Scientist: The target is riboflavin kinase from Micrococcales: MRRLLAEGDVAAAGEILGRPHRVVGEVVHGEHRGRELGYPTANMSQDSLGILPADGVYAGWLVRRGLPEGHPDRRLPAAVSVGTNPTFDGVRRVLESYVLDRTDLDLYGEQVGVELVERIRPTLRFSSVDELLDAMSSDVERTRAVLGVTAP

The starting minibinder is: SIKDRNFSDEYIAAFKKLLESFLEDAIKAAKKFERKGGKPTKKGFKKIVKDNPKLKRLAKKMYDMVKFMTKGITEEEFLELLFKSLLKAQ

Predicted structure:
């Protein structure tokens, strides 16, 4: 289990668990407001529970635990970024969810479960702005394909 | 209107508009810098941006828009990517 997650193989981990691997916690303020960027973003509290897999981008579901099971906005498609940010006294591992195709949500302060379905890619280095933009577009499209959702 | 694009295309289009505005102003600033004996180097470009509040704000906004997908990239490294874009635009 820990080795599959450390390798970023959340799909294999999910097969063993009989459900997607999950990180559960509170949505806190990140480095930017999701509304300003056209997508709601959900930065997970450092007190969140669940092993963070290898750095990279994942297709996943953001589950709003405060909403009832039948609510249409309870389970939202997301591109999930796992990364390591250097700090003054070490490193900080962060999980940030980018909810697809929604600009009308305010997720701050909510308790959420982030279900990790499949790794889209490892962390990449970019040599141009064009490569960076292509990766962003590709990440969104691949997330939709993995999750079986369509563009609006 | 974006009849043939999904919502992610709007985000990328917004970023591209900021990039176009940044490059337009950066070209003007670079020409002024060169007229004063400055050189069109990476170091010169960083100084141009550092000394120009509008360019600095645009670069920061673009960086904030993309750092979600570019874990580990610093703002300075992103500025170097902008410099490469400036060279291609000239």

All structures and binding effects here are computed predictions, not experimental measurements.

What happens with binder mutations glutamate 10 to lysine and methionine 69 to arginine?

Colleague: The modelled interaction gets stronger, making this the incumbent. In helix 3, Met69 lay against the target's Met136 and Asp139. Arg69 instead forms a salt bridge with target Glu96, keeping a backbone hydrogen bond to Arg121. In helix 1, Lys10 reaches target Thr103, where glutamate had no lasting contact. Charge pairing plausibly helps, but the binder also shifts, and neither mutation can take sole credit.

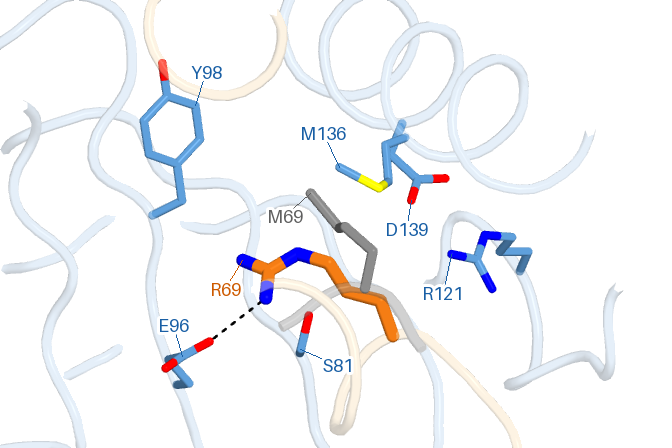
Methionine 69 to arginine near target Glu96, Arg121 and Met136, with the old side chain gray, the new orange and target residues blue. Each close-up shows one of several predicted models, with close polar atoms joined by dashes; the text goes by what most predictions agree on, which may be fewer bonds.

Scientist: From the incumbent, what about leucine 18 to valine with serine 85 to isoleucine?

Colleague: That design is predicted to bind much worse. Position 18 in helix 1 loses its faint contact with target Leu37. In helix 4, Ile85 presses against target Val129, which serine only grazed, while binder Leu81 loses target Ser128. The added bulk may displace its neighbour.

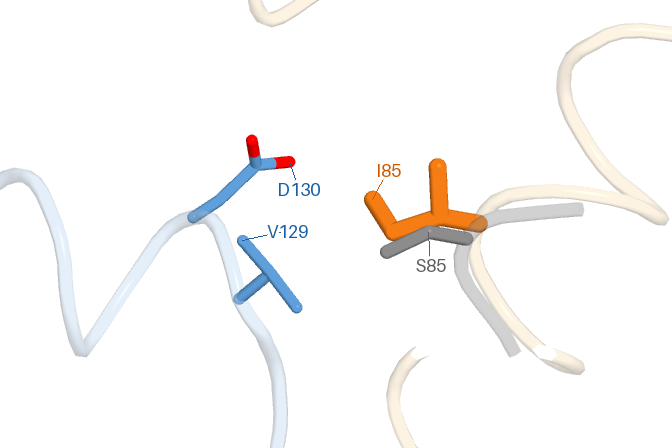
Serine 85 to isoleucine beside target Val129 and Asp130.

Scientist: And tyrosine 11 to methionine with isoleucine 73 to phenylalanine?

Colleague: The modelled interaction gets weaker. Met11 in helix 1 keeps tyrosine's target partners, Tyr39, Tyr98 and Met136, and adds a backbone hydrogen bond to Tyr98. Loop position 73 only brushes target Arg125 either way. The contacts don't explain the decline, though a flexible chain may suit those aromatic neighbours less than a ring.

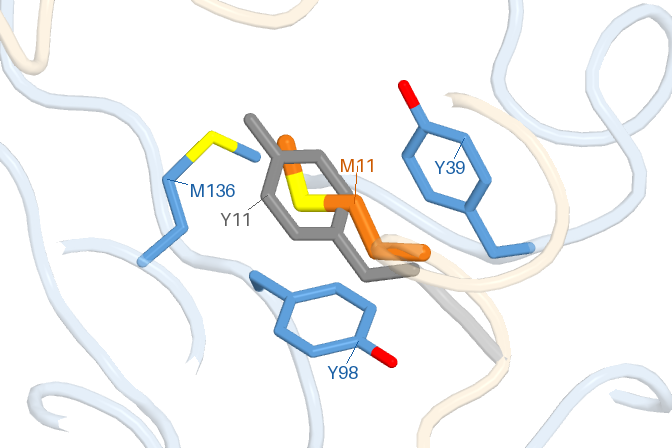
Tyrosine 11 to methionine among target Tyr39, Tyr98 and Met136.

Scientist: How does lysine 71 to arginine fare, together with leucine 82 to valine?

Colleague: It is less likely to bind, by the model. The incumbent's Lys71, in the loop after helix 3, lies along target Thr123, Leu124 and Arg125. Arginine stays there but trades a backbone hydrogen bond to Arg125 for a bond to Thr123's backbone. Position 82 in helix 4 still just grazes target Val129, so the cause is unclear.

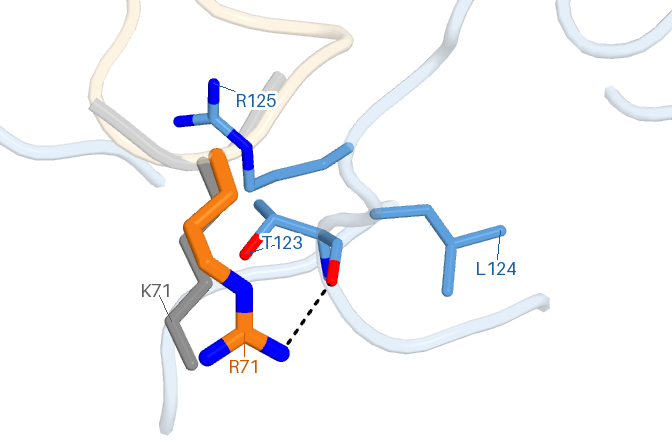
Lysine 71 to arginine along target Thr123, Leu124 and Arg125.

Scientist: What about phenylalanine 68 to tryptophan and lysine 88 to leucine?

Colleague: The pair is predicted to destabilize the complex. In helix 3, Trp68 keeps phenylalanine's contacts with target Asn85 and Val94 and adds Gly83 and Glu96. However, Leu88 in helix 4 cannot make lysine's salt bridge to target Asp130, and binder Leu81 loses Ser128. Those losses may outweigh the broader ring's reach.

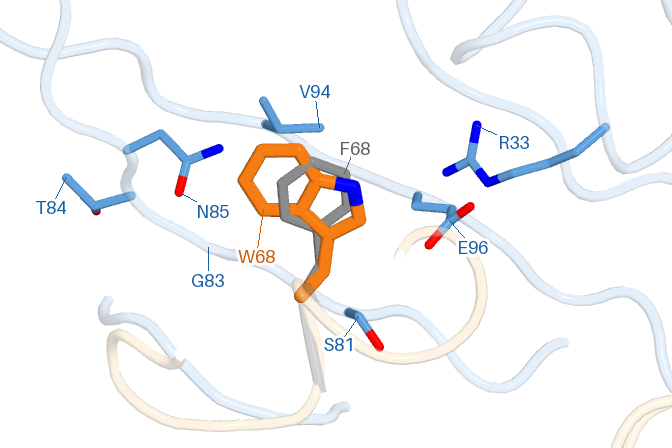
Phenylalanine 68 to tryptophan near target Gly83, Asn85, Val94 and Glu96.

Scientist: Suppose we take lysine 10 to serine and arginine 69 to valine?

Colleague: Predicted binding is worse. Ser10 loses target Thr103 and only skims Tyr39. Val69 finds hydrophobic company in target Phe126 and Met136 but gives up the Glu96 salt bridge, and the binder shifts. That hints at a preference for arginine, although position 10 changes too.

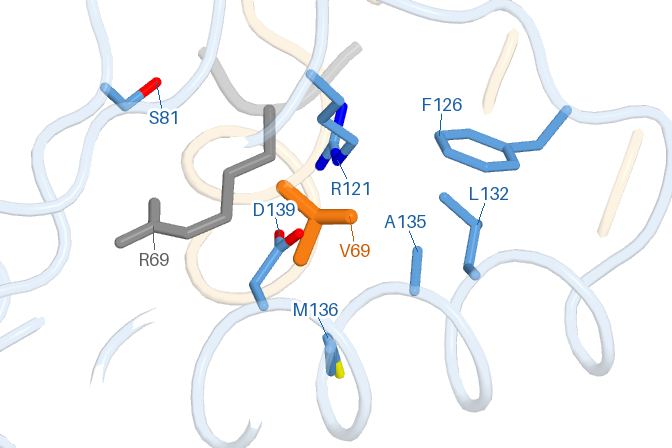
Arginine 69 to valine near target Arg121, Phe126 and Met136.

Scientist: And tyrosine 11 to glutamine alone?

Colleague: The modelled interaction gets much weaker. Gln11 still meets target Tyr39 and Tyr98 but loses Met136. A smaller, polar side chain probably fills this largely hydrophobic patch poorly. Since the methionine design also declines while keeping Met136, the ring itself may matter.

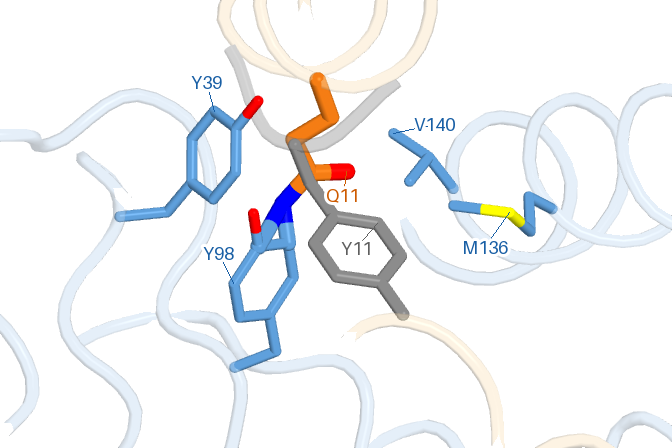
Tyrosine 11 to glutamine near target Tyr39, Tyr98 and Met136.

Scientist: What comes of lysine 71 to phenylalanine with lysine 88 to arginine?

Colleague: This design is predicted to bind worse. Phe71 rests on target Gly83 and Thr123, giving up lysine's backbone hydrogen bonds to Leu124 and Arg125. Arg88 preserves the salt bridge to target Asp130 and adds a hydrogen bond to Ser128. That makes the loop mutation the likelier cause, though it isn't isolated.

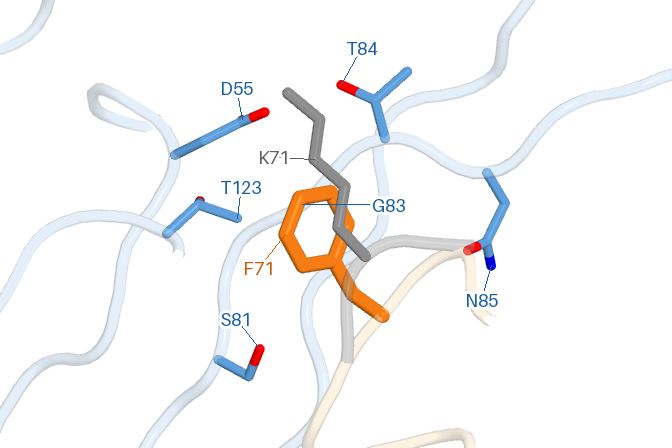
Lysine 71 to phenylalanine near target Gly83 and Thr123, with the old binder overlaid on the new pose.

Scientist: How about leucine 81 to glutamine?

Colleague: By the model, it is far less likely to bind. Leu81 in helix 4 sits against target Ser127 and Ser128, whereas glutamine keeps only Ser127. Binder Lys84 also loses its hydrogen bond to Ser127's backbone, and a new bond from binder Thr70 to target Leu124's backbone evidently doesn't compensate. Leucine's nonpolar shape probably helps seat this helix.

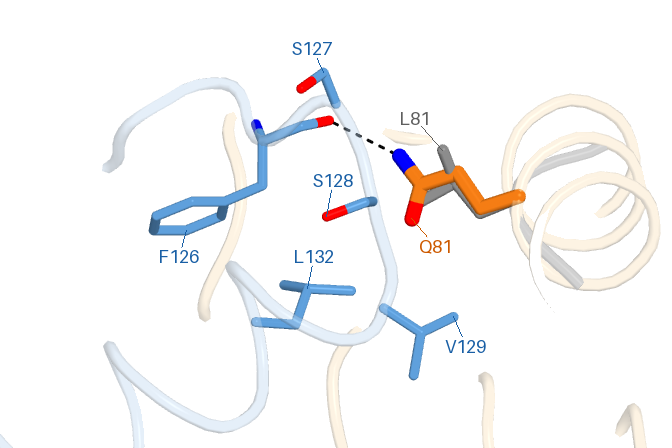
Leucine 81 to glutamine beside target Ser127 and Ser128.

Scientist: And glutamate 34 to isoleucine with arginine 69 to methionine?

Colleague: Together they are predicted to destabilize the complex greatly. Position 34 in helix 1 has no lasting target contact in either form. Met69 returns to target Met136 and Asp139, the Glu96 salt bridge disappears, and the binder shifts, breaking Lys71's backbone bond with target Leu124. This again points to arginine, though Ile34 could affect the binder's own fold.

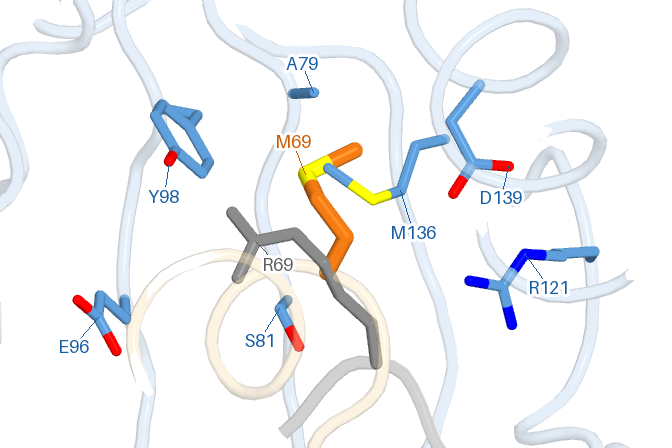
Arginine 69 to methionine near target Glu96, Met136 and Asp139.

Scientist: What does valine 66 to phenylalanine do?

Colleague: It makes the modelled interaction much weaker. This helix 3 position touches target Leu132 and Met136 with either residue. Nearby contacts rearrange: binder Gly72 gains a backbone hydrogen bond to target Arg125, while Arg69 loses its bond to Arg121. I infer that the ring is too bulky for a space valine already fills.

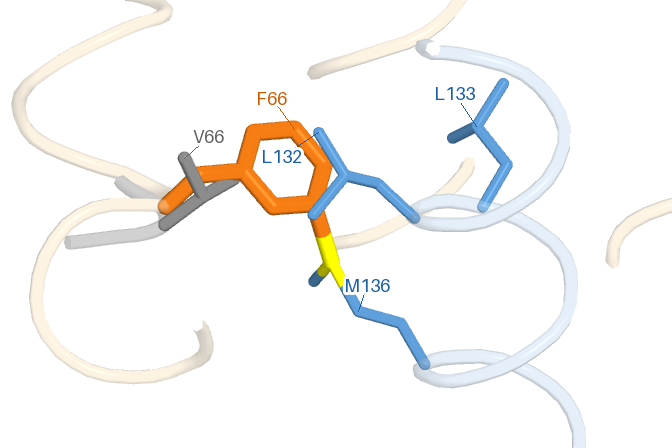
Valine 66 to phenylalanine against target Leu132 and Met136.

Scientist: What about leucine 81 to valine plus serine 85 to alanine?

Colleague: They are predicted to bind worse than the incumbent. Val81 keeps target Ser127 and Ser128 and adds Val129, which position 85 still only brushes. Elsewhere, binder Asp9, Phe15 and Val66 lose target Val140, Val129 and Met136, respectively. A shorter side chain at 81 may settle helix 4 at the other helices' expense.

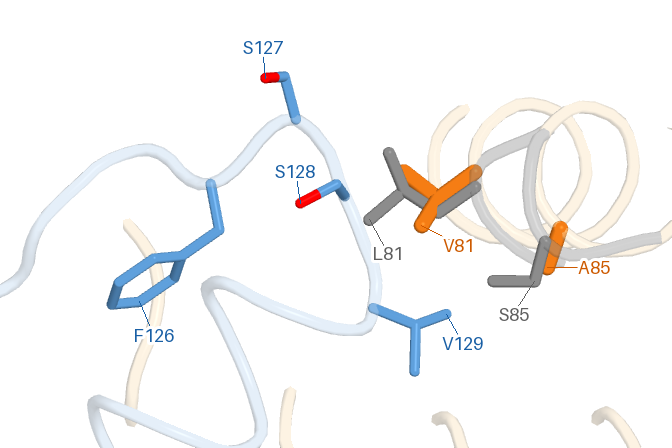
Leucine 81 to valine and serine 85 to alanine near target Ser127, Ser128 and Val129.

Scientist: And lysine 10 to glycine with leucine 18 to glutamate?

Colleague: Predicted binding is about the same, so the incumbent stays. Gly10 loses target Thr103 and barely meets Tyr39, while Glu18 drops the faint contact with target Leu37. Both side chains seem dispensable in this pose, which suggests that positions 69 and 85 matter more in the earlier pairings.

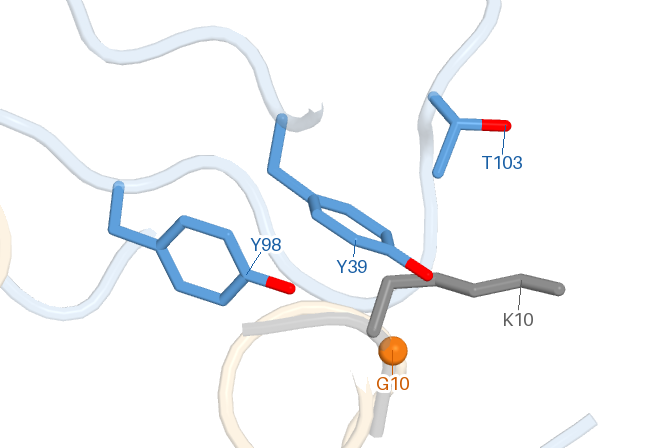
Lysine 10 to glycine near target Tyr39 and Thr103.

Scientist: How does lysine 71 to proline fare?

Colleague: It is predicted to stabilize the complex and becomes the incumbent. Pro71 gives up lysine's backbone bonds to target Leu124 and Arg125 and nestles against Gly56, Val57 and Thr123. The binder shifts: Lys10 and Tyr11 gain backbone hydrogen bonds to target Tyr39, while contacts with Thr103, Ser137 and Val140 go. Proline's compact ring may stiffen the loop and fit where arginine and phenylalanine do not settle. So losing those loop bonds isn't necessarily costly.

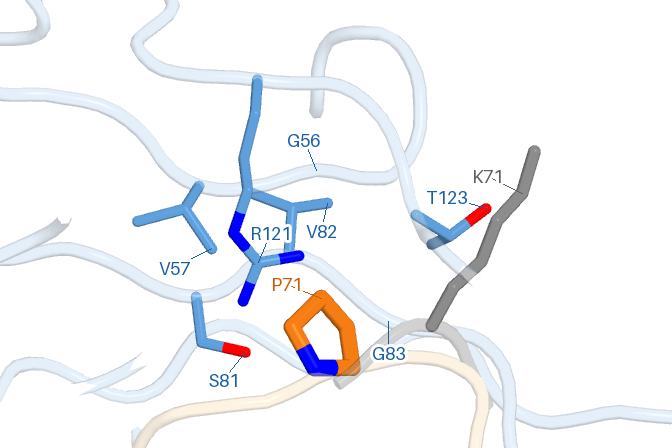
Lysine 71 to proline near target Gly56, Val57 and Thr123, with the old binder overlaid on the new pose.

Scientist: From there, what about phenylalanine 15 to tryptophan and phenylalanine 78 to leucine?

Colleague: The modelled interaction is essentially unchanged, and the incumbent stands. Trp15 in helix 1 covers target Val129 and Leu133 as phenylalanine does. Leu78 in helix 4 retains little of the contact with target Leu132, but binder Thr70 picks that residue up. Gains and losses may cancel.

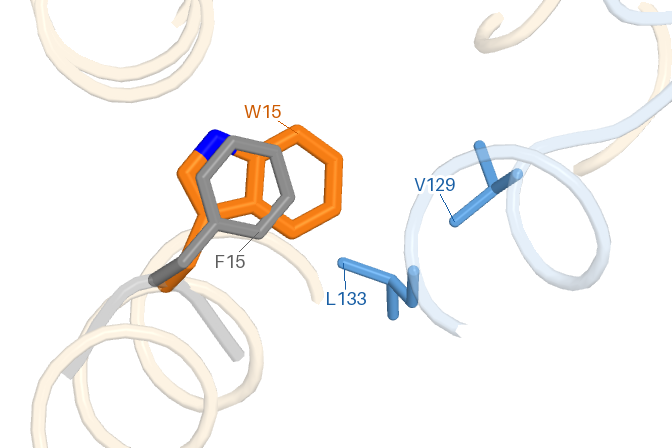
Phenylalanine 15 to tryptophan against target Val129 and Leu133.

Scientist: And phenylalanine 68 to serine?

Colleague: That is predicted to bind far worse. In the incumbent's shifted pose, Phe68 sits against target His32, Thr41 and Glu96. Serine keeps only Glu96, and binder Ile12 loses target Met136. New backbone hydrogen bonds, from Ser68 to target Ser81 and Arg69 to target Arg121, apparently cannot replace the ring's packing.

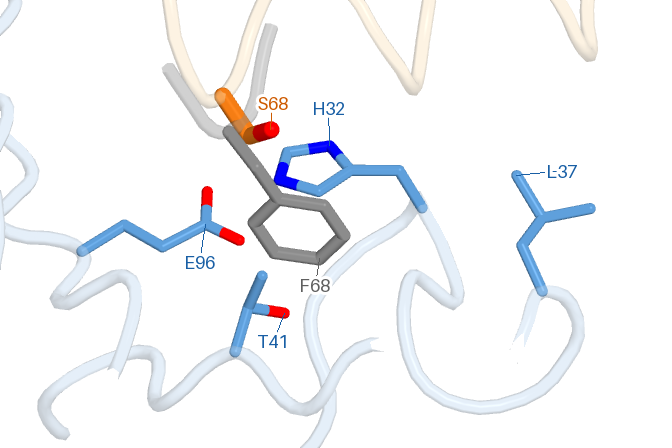
Phenylalanine 68 to serine near target His32, Thr41 and Glu96.

Scientist: Which design is best overall?

Colleague: The one carrying glutamate 10 to lysine, methionine 69 to arginine and lysine 71 to proline. It is predicted to bind far better than the start, with a confidently modelled interface: SIKDRNFSDKYIAAFKKLLESFLEDAIKAAKKFERKGGKPTKKGFKKIVKDNPKLKRLAKKMYDMVKFRTPGITEEEFLELLFKSLLKAQ

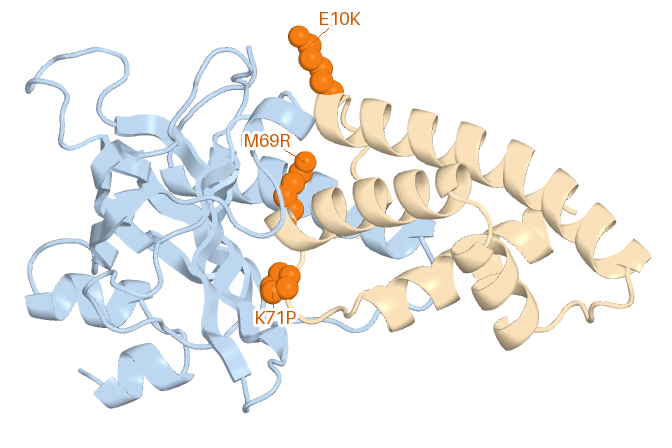
The final complex, with the target pale blue, the binder pale orange and side chains that differ from the start as orange spheres.

Scientist: What does this target want from a binder?

Colleague: The predictions favor well-fitted hydrophobic packing. That means binder Tyr11 against target Tyr39, Tyr98 and Met136, Phe68 against His32 and Thr41, a small Val66 against Leu132, and Leu81 along target residues 126 to 128. Binder position 15 takes either aromatic tried, over target Val129 and Leu133.

They also favor proline at binder position 71 and probably arginine at 69, which is never changed alone. In the final pose, Arg69 lies against target Tyr98 and Met136 and hydrogen-bonds to Met136's backbone, so the earlier Glu96 salt bridge is not its only possible role.

Binder positions 10 and 18 look tolerant, at least in the earlier pose. The predictions argue against small or polar replacements at 11, 68 and 81, and against extra bulk at 66 and possibly 85. Added contacts are no guarantee of better predicted binding when they unsettle the packing around them.